The starting design was an antibody Fv, a pair of heavy-chain and light-chain variable domains, and it had no reliably predicted position on its target, the C-terminal domain of human SAGA-associated factor 29 (SGF29). Every structure and binding outcome described here was computed rather than measured.

Target sequence: GDYVARPGDKVAARVKAVDGDEQWILAEVVSYSHATNKYEVDDIDEEGKERHTLSRRRVIPLPQWKANPETDPEALFQKEQLVLALYPQTTCFYRALIHAPPQRPQDDYSVLFEDTSYADGYSPPLNVAQRYVVACKEPKKK

Starting design: VH: QVQLQESGPGLVKPSQTLSLTCSFSGFSLSTSGVGVGWIRQPSGKGLEWLAHIDSLNRKHYNPSLKSRLTISKDTSKNQVSLKITSVTAADTAVYFCAHIRVLFSKLDYWGQGTLVTVSS VL: DIQMTQSTSSLSASVGDRVTITCRASQSINRFLNWYQQKPGKAVKLLIYYTSSLQSGVPSRFSGSGSGTDYTLTISSLQQEDFATYFCQQGWTQTFTFGQGTKLEIK

The two are predicted to dock like this:
């Protein structure tokens, strides 16, 4: 709710591309200023390596532990819920629908990424670890 | 309608730098999840990916050629450029640029290609 | 570095035949495998992505399958326009690699 990610924590960070749209990337917290309510984060991509100063709303802390479906079902995203998920083998988060939540704490989510290049607007199901799936804060209209 | 067109020098002398430009329309490199890449094909041979760049200016290079390659973009002009230094006859090929969807790393639209010959 | 091998460099077939082209990766690529078609004088065309998903506008006679390191492209009933060279490409890593190609020729 009101917690602040600490230095070293992994986050999804919304950055502005040069001349372009904003994009959510995997980043690591460097610091947080209580005076300005802004984070400094480092882009994790080896080729990117940029430091960004971002308002709190542009930063979503990643889960630090795995939810247990049996004891903490309310901590899991449910089928058809819109999320941001890290695309496998990249450092970028994209909009996706939950296809299936994990059945055990060690299981991944199965997600359907939004992409208009597919016949129904969604990718085939892909597995994404719980720590790389976060709530989508973006407007839902297309 | 996505379209890409390569332009290059046609003929380059050994040891010089080869400069290529990809001009495109029907998409913007400012768009999330989009990239542009370069692929080459020597006569009668297979395809070799060289490099690509995305909307966040993230760059990826073929490891065997990385020391000789530089990719860059000009988003406002809808152009991506590739430079290859210290060329030899082995760099003679048709050079393609292609639109890339980061999702699944698919090269879904290609230019027609431009022939570059390295000859003294 | 992930090497992609297409063991057959050339394949002869007739219109109407069922044709299968294979592709092997040097390590598991988790179904991140795309297929391309190249004809002389034409732009390269994406056919199949993520092993089995058909790119928009590609005829349904093209299909793909596979897992782990072994993948196939199948043309169920070969047409005149299908004589071309076919390449597989892994997209598991950001350092893409292609197979060396399989040329499909008219018998």

Residues are numbered sequentially along each chain, without a standard antibody scheme. Each variant was made from the best design so far, called the incumbent, and compared with it.

Following heavy-chain Leu103Arg, in CDR-H3, the binder was predicted to hold the target less tightly than the starting design. The mutation replaced a branched hydrocarbon with a long, positively charged side chain. Neither version settled into a dependable pose, so contacts could not explain the difference, and leucine stayed.

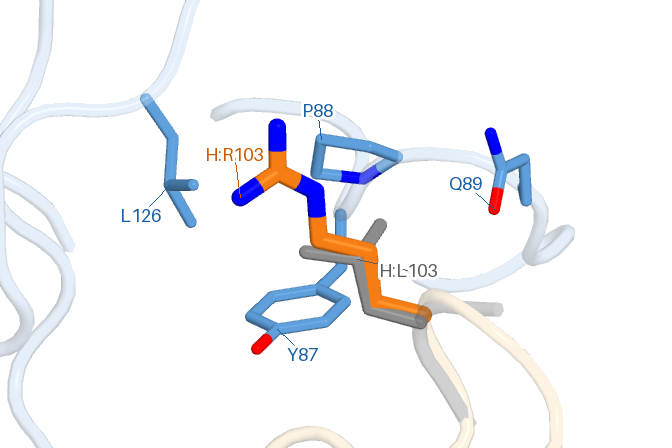
Heavy-chain Leu103Arg, with the old binder laid onto the new pose, shows the old side chain in gray, the new one in orange and target Tyr87, Pro88, Gln89 and Leu126 in blue. The close-ups each come from a single predicted structure, whose polar contacts are dashed; the description keeps to bonds found in a majority of the models.

The predicted interface for light-chain Phe32Lys, in CDR-L1, was likely worse than the incumbent's. An aromatic ring gave way to a flexible cation, which is generally more costly to bury. Placement was uncertain both before and after, however, so no particular contact could be blamed. The mutation was dropped.

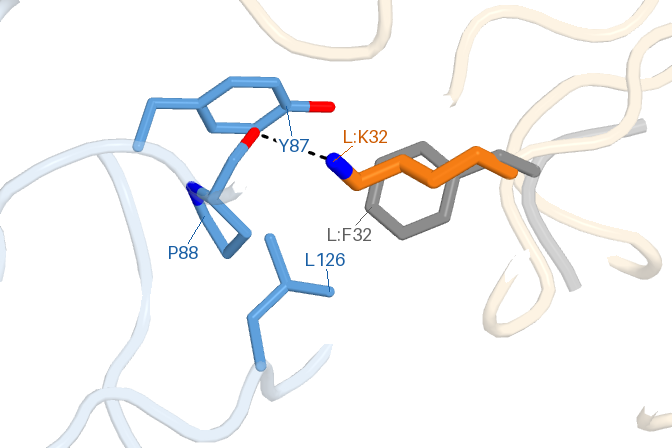
Light-chain Phe32Lys is shown with target Tyr87, Pro88 and Leu126.

By the model's reckoning, the heavy-chain Arg58Asn variant was a weaker binder than the incumbent. This CDR-H2 position lost both its positive charge and much of its reach. Again there was no trustworthy pose to interpret, and the starting design remained the incumbent.

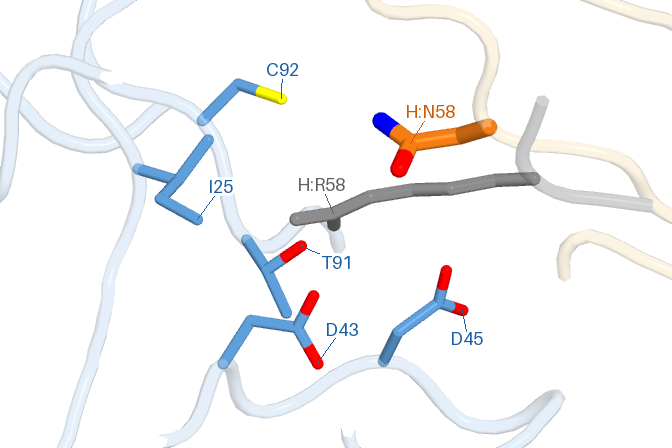
Heavy-chain Arg58Asn is shown with target Ile25, Asp43, Asp45, Thr91 and Cys92.

Light-chain Tyr49Ile probably left the modelled binder gripping the target more tightly. The complex now had a defined pose, in which this framework isoleucine lay against Tyr118 in a target loop. A compact aliphatic side chain may have fitted beside that ring more easily than the bulkier tyrosine. The variant became the incumbent.

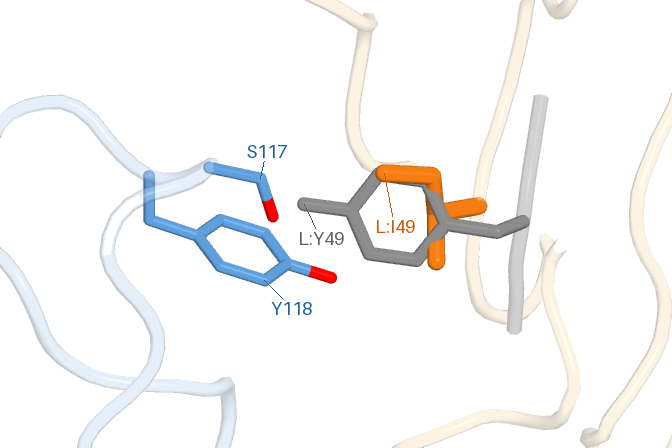
Light-chain Tyr49Ile appears beside target Ser117 and Tyr118.

With heavy-chain Val102Glu and light-chain Ile49Tyr/Ser53Thr, predicted affinity decreased sharply. In the incumbent, heavy-chain Val102 of CDR-H3 had rested on target Tyr94, while light-chain Ile49 and the CDR-L2 residue Ser53 both met target Tyr118. The variant could no longer be placed reliably. It put a charge at a nonpolar contact and also undid the earlier gain at position 49, either of which could have hurt, but the three effects could not be separated. None of the mutations was kept.

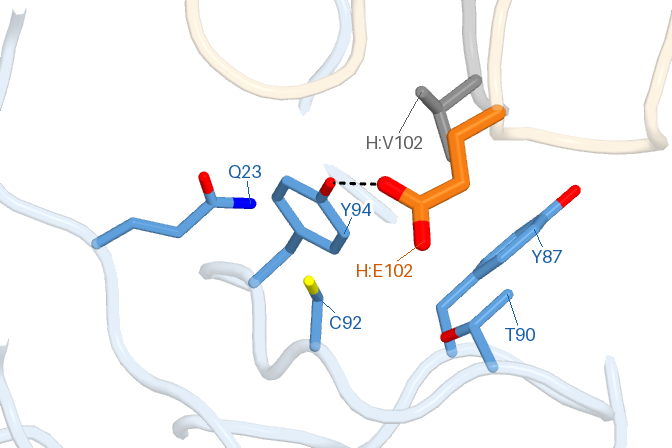
Heavy-chain Val102Glu is drawn with target Gln23, Tyr87, Thr90, Cys92 and Tyr94.

After light-chain Trp92Tyr, in CDR-L3, the binder was expected to bind about as tightly as the incumbent. Tryptophan had covered target Pro88 and Gln89, whereas the smaller tyrosine met only Gln89. Elsewhere, target Gln23 gained packing from heavy-chain Ser32 and a hydrogen bond from heavy-chain Ser55. Against that, heavy-chain Arg58 lost its salt bridge to target Asp45, and light-chain Phe32 left target Tyr87. The gains and losses may have cancelled, and tryptophan was retained.

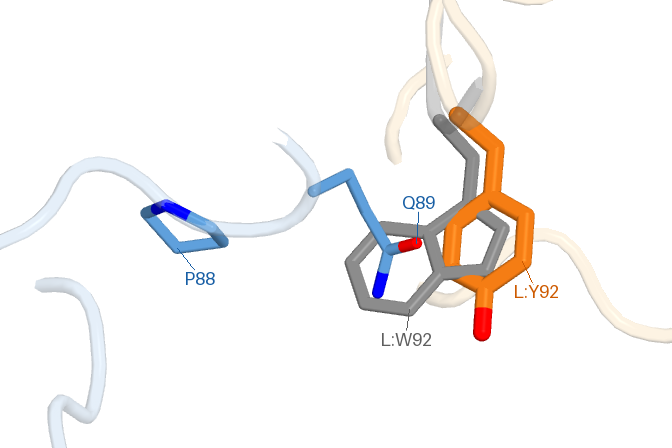
Light-chain Trp92Tyr is shown with target Pro88 and Gln89.

The computed interface for heavy-chain Val102Arg was likely far worse than the incumbent's. Valine had sat against Tyr94 on a target strand, and with arginine the pose became uncertain. This mutation isolated position 102, suggesting that the site suited a small nonpolar side chain and could not accommodate a long, charged one. The earlier glutamate variant was consistent with that reading. Valine stayed.

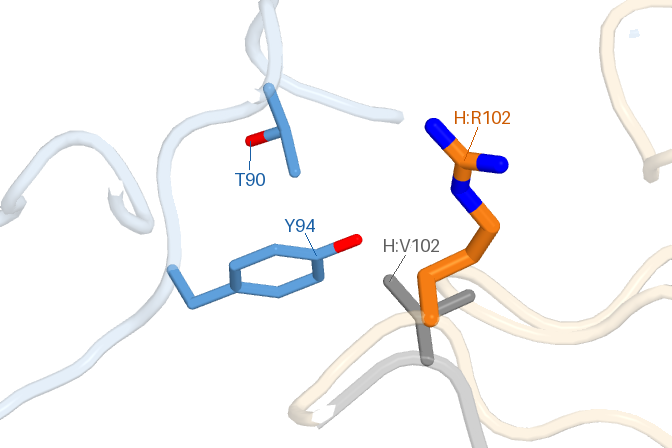
Heavy-chain Val102Arg appears with target Thr90 and Tyr94.

As the model judged it, heavy-chain His60Arg made a stronger binder than the incumbent. The CDR-H2 histidine had found no lasting partner, but arginine formed a salt bridge with target Asp45 and lay against target Glu47. Arginine is longer than histidine and reliably positive near neutral pH, which plausibly let it reach and complement this acidic loop. The new incumbent carried this mutation along with light-chain Tyr49Ile.

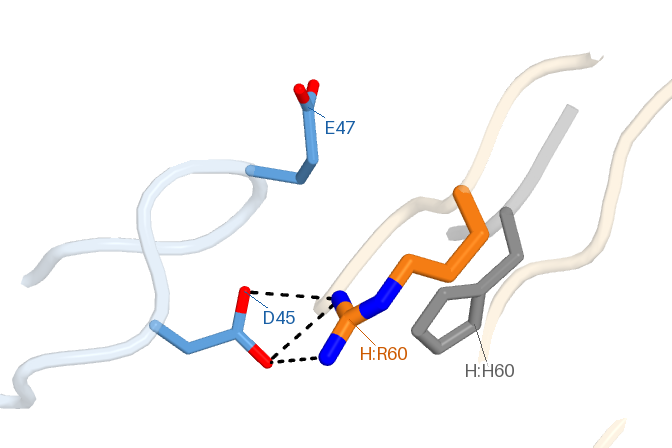
Heavy-chain His60Arg is drawn with target Asp45 and Glu47.

Heavy-chain Thr31His, in CDR-H1, probably left predicted binding about as tight as before. Threonine had only grazed target Asp21, and histidine merely brushed target Asp21 and Gln23. The position seemed to lie at the rim of the interface, where neither side chain contributed much. The incumbent was unchanged.

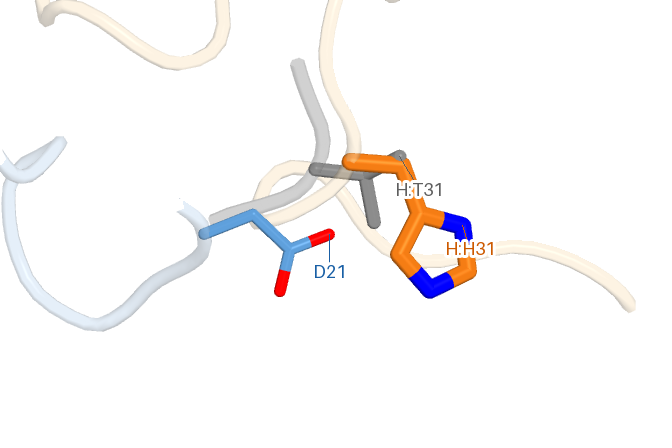
Heavy-chain Thr31His is shown beside target Asp21.

The heavy-chain Ser30Asp variant's computed affinity decreased. This CDR-H1 serine had nestled against target Gly20 and shared a backbone-to-backbone hydrogen bond with target Asp21. Aspartate contacted target Val18, Asp19 and Gly20, but lacked that bond and brought its negative charge close to Asp19. Repulsion and the missing bond may have outweighed the gains elsewhere, namely a salt bridge from heavy-chain Lys66 to target Glu46 and packing of light-chain Gln94 against target Thr90. Serine was kept.

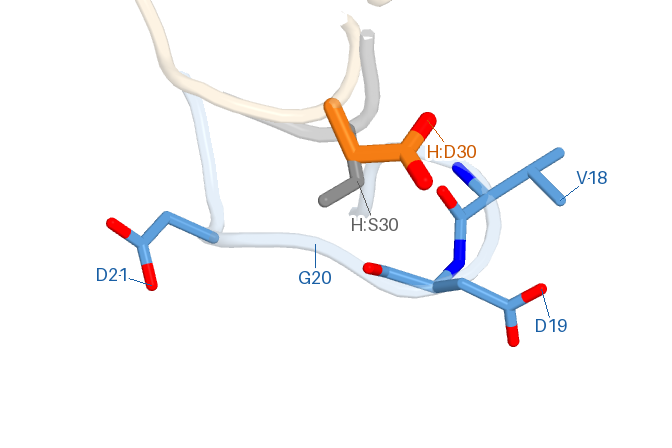
Heavy-chain Ser30Asp appears with target Val18, Asp19, Gly20 and Asp21.

Following heavy-chain Ser32Gly/Leu56Tyr and light-chain Trp92Tyr, the binder was predicted to bind less tightly. Heavy-chain Ser32, in CDR-H1, had packed against and hydrogen-bonded to target Gln23, whereas glycine only skimmed target Asp21. In CDR-H2, Tyr56 kept leucine's contacts with target Ala17 and Gln23 and added target Val15, Lys16 and a hydrogen bond to His52. Light-chain Tyr92 stayed against target Gln89 and gained a hydrogen bond to it.

Further contacts joined heavy-chain Arg101 to target Thr116, heavy-chain Phe104 to target Tyr87 and light-chain Gln94 to target Thr90. Yet light-chain Phe32 left target Tyr87, and the backbone bond between heavy-chain Ser30 and target Asp21 disappeared again. A loosened CDR-H1 was one possible cause, though no single mutation could be blamed. Added contacts had not ensured a better prediction, and the variant was set aside.

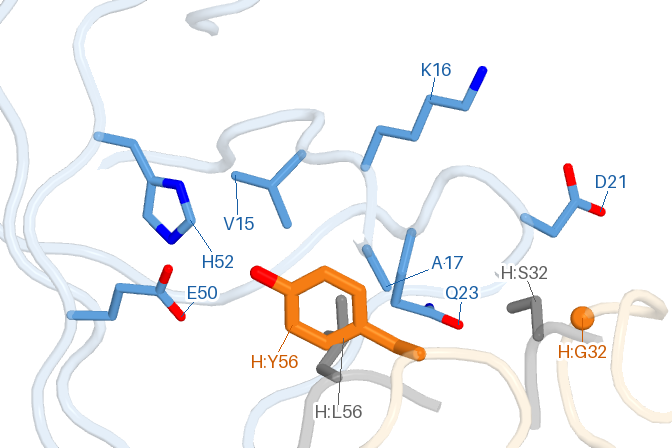
Heavy-chain Ser32Gly/Leu56Tyr is drawn with target Val15, Lys16, Ala17, Asp21, Gln23, Glu50 and His52.

For heavy-chain Thr31Tyr/Leu103Tyr with light-chain Phe32Trp, the modelled interface was likely much worse than the incumbent's. Heavy-chain Thr31 had hardly reached target Asp21, but heavy-chain Leu103 had been seated among target Tyr87, Tyr94 and Asp115, and light-chain Phe32 against target Tyr87 and Leu126. All three side chains grew, and no dependable pose remained. Crowding around target Tyr87 was a reasonable inference, although the mutations were not tested separately. All were discarded.

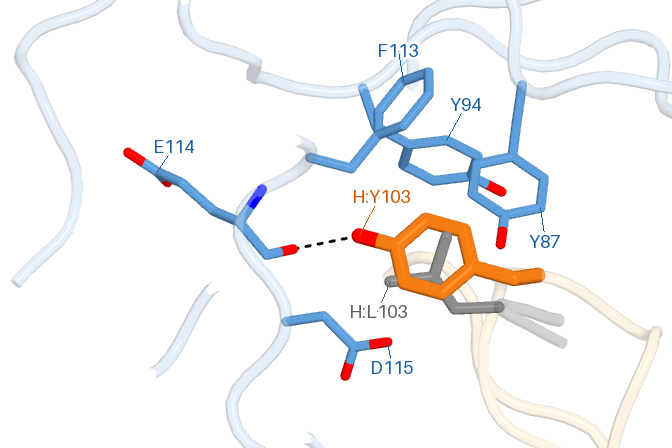
Heavy-chain Leu103Tyr is shown with target Tyr87, Tyr94, Phe113, Glu114 and Asp115.

By the model's estimate, the light-chain Gln55Glu variant was about as good a binder as the incumbent. The CDR-L2 glutamine had made only glancing contact with target Ser117, and glutamate made no persistent contact. Heavy-chain Arg101 gained a hydrogen bond to target Thr116 without evident benefit. Position 55 appeared too peripheral for the charge to matter much, and the mutation was not carried forward.

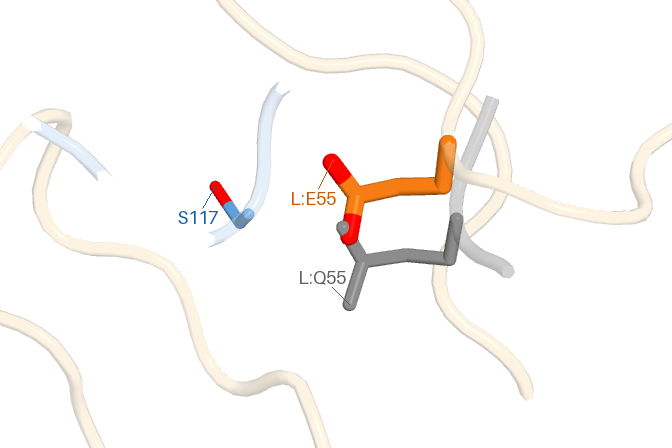
Light-chain Gln55Glu appears beside target Ser117.

Light-chain Gln94Tyr, in CDR-L3, probably left the modelled binder holding the target far less tightly. Glutamine had touched target Gln89 and Thr90 only lightly, yet with tyrosine the binder could not be placed with confidence. Such faint contacts did not explain so large a loss, although there may have been too little room for a rigid ring. Glutamine stayed.

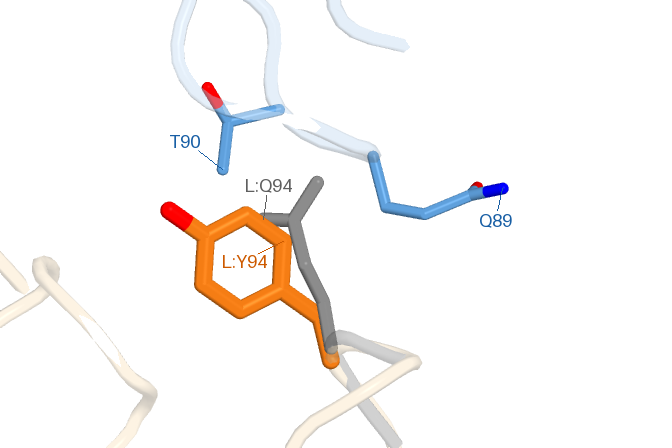
Light-chain Gln94Tyr is drawn with target Gln89 and Thr90.

The heavy-chain Arg58Gly/Tyr61Asn/Lys106Asn variant's predicted affinity fell steeply. In CDR-H2, Arg58 had lain along target Ile25 and Asp45, formed a salt bridge with target Asp43 and hydrogen-bonded to target Thr91, while Tyr61 had no regular target partner. In CDR-H3, Lys106 had hydrogen-bonded to target Ser117. The variant lacked a well-defined pose. Removing positive charges that faced an acidic surface was a plausible cause, and it agreed with the earlier Arg58Asn result, but each mutation's share was unknown. The incumbent stood.

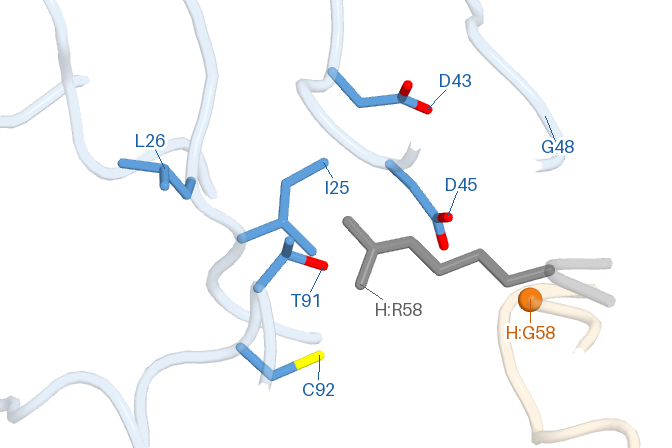
Heavy-chain Arg58Gly is shown with target Ile25, Leu26, Asp43, Asp45, Gly48, Thr91 and Cys92.

After heavy-chain Arg101Tyr, in CDR-H3, the binder was expected to bind more tightly. Arginine had just grazed target Thr116, and tyrosine had no consistent target contact, so direct contacts did not account for the gain. An effect on the shape of the binder's loop was possible but unproven. This variant became the incumbent.

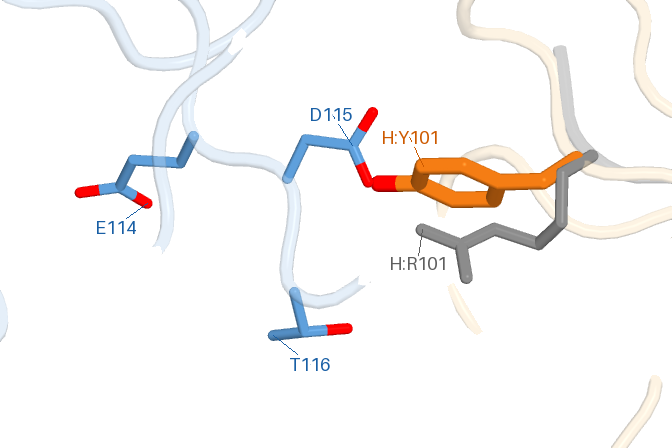
Heavy-chain Arg101Tyr appears with target Glu114, Asp115 and Thr116.

The predicted interface for heavy-chain Leu103Val/Phe104Leu with light-chain Ile49Leu was likely slightly better than the incumbent's. In CDR-H3, Val103 kept the contacts with target Tyr87 and Phe113 but gave up target Asp115. Its neighbour Leu104 preserved a backbone hydrogen bond to target Tyr87 and packing against target Tyr118 and Leu126, while exchanging target Ser123 for Pro124. Light-chain Leu49 met target Tyr118, as isoleucine had.

Around them, heavy-chain Tyr101 now reached target Asp115, heavy-chain Val102 reached target Tyr87, and light-chain Gln94 settled on target Thr90. Light-chain Phe32 left target Tyr87, and light-chain Ser53 lost a hydrogen bond to target Tyr118. Smaller nonpolar side chains may have let CDR-H3 seat a little better, but the modest gain belonged to the set, and all three mutations were kept.

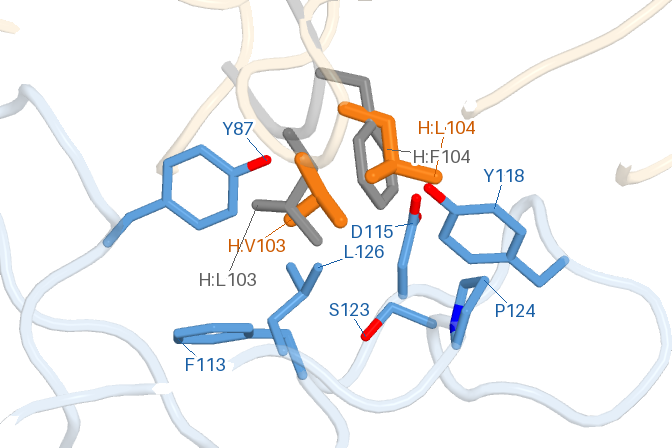
Heavy-chain Leu103Val/Phe104Leu is drawn with target Tyr87, Phe113, Asp115, Tyr118, Ser123, Pro124 and Leu126.

That variant was the best overall. It differed from the start by heavy-chain His60Arg/Arg101Tyr/Leu103Val/Phe104Leu and light-chain Tyr49Leu, the latter reached by way of isoleucine. It was predicted to bind far better than the starting design, although confidence in its modelled interface was only moderate.

Final design: VH: QVQLQESGPGLVKPSQTLSLTCSFSGFSLSTSGVGVGWIRQPSGKGLEWLAHIDSLNRKRYNPSLKSRLTISKDTSKNQVSLKITSVTAADTAVYFCAHIYVVLSKLDYWGQGTLVTVSS VL: DIQMTQSTSSLSASVGDRVTITCRASQSINRFLNWYQQKPGKAVKLLILYTSSLQSGVPSRFSGSGSGTDYTLTISSLQQEDFATYFCQQGWTQTFTFGQGTKLEIK

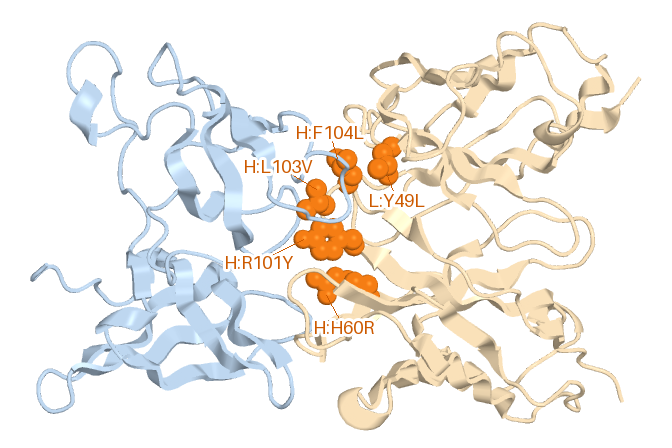
The whole final complex is shown with the target in pale blue, the binder in pale orange and the side chains that differ from the start as orange spheres.

Taken together, the predictions favored compact aliphatic side chains against the target's largely aromatic patch of Tyr87, Tyr94, Phe113, Tyr118, Pro124 and Leu126. Heavy-chain Val102, Val103 and Leu104 supplied them, along with leucine or isoleucine at light-chain position 49. Light-chain Phe32 and Tyr50 added rings against target Leu126, and tyrosine was preferred to arginine at heavy-chain position 101, for reasons that remained unclear.

Around that patch, the predictions favored long, positive side chains facing the target's acids: heavy-chain Arg58 at Asp43 and Asp45, Arg60 at Asp45, Lys66 at Glu47 and Lys106 at Asp115. Small polar heavy-chain residues lined the target stretch from Asp19 to Gln23, with Ser30 bonding through its backbone and Ser55 and Thr75 contributing further hydrogen bonds. The single mutations tried at heavy-chain position 31 and light-chain positions 55 and 92 made little difference.

The changes to avoid, on these predictions, were a charge at heavy-chain position 102 or 103 or at light-chain position 32, an acid beside target Asp19, loss of heavy-chain Arg58, and tyrosine at light-chain position 49 or 94. Larger rings around target Tyr87 also looked unfavorable, though they were tested only in combination.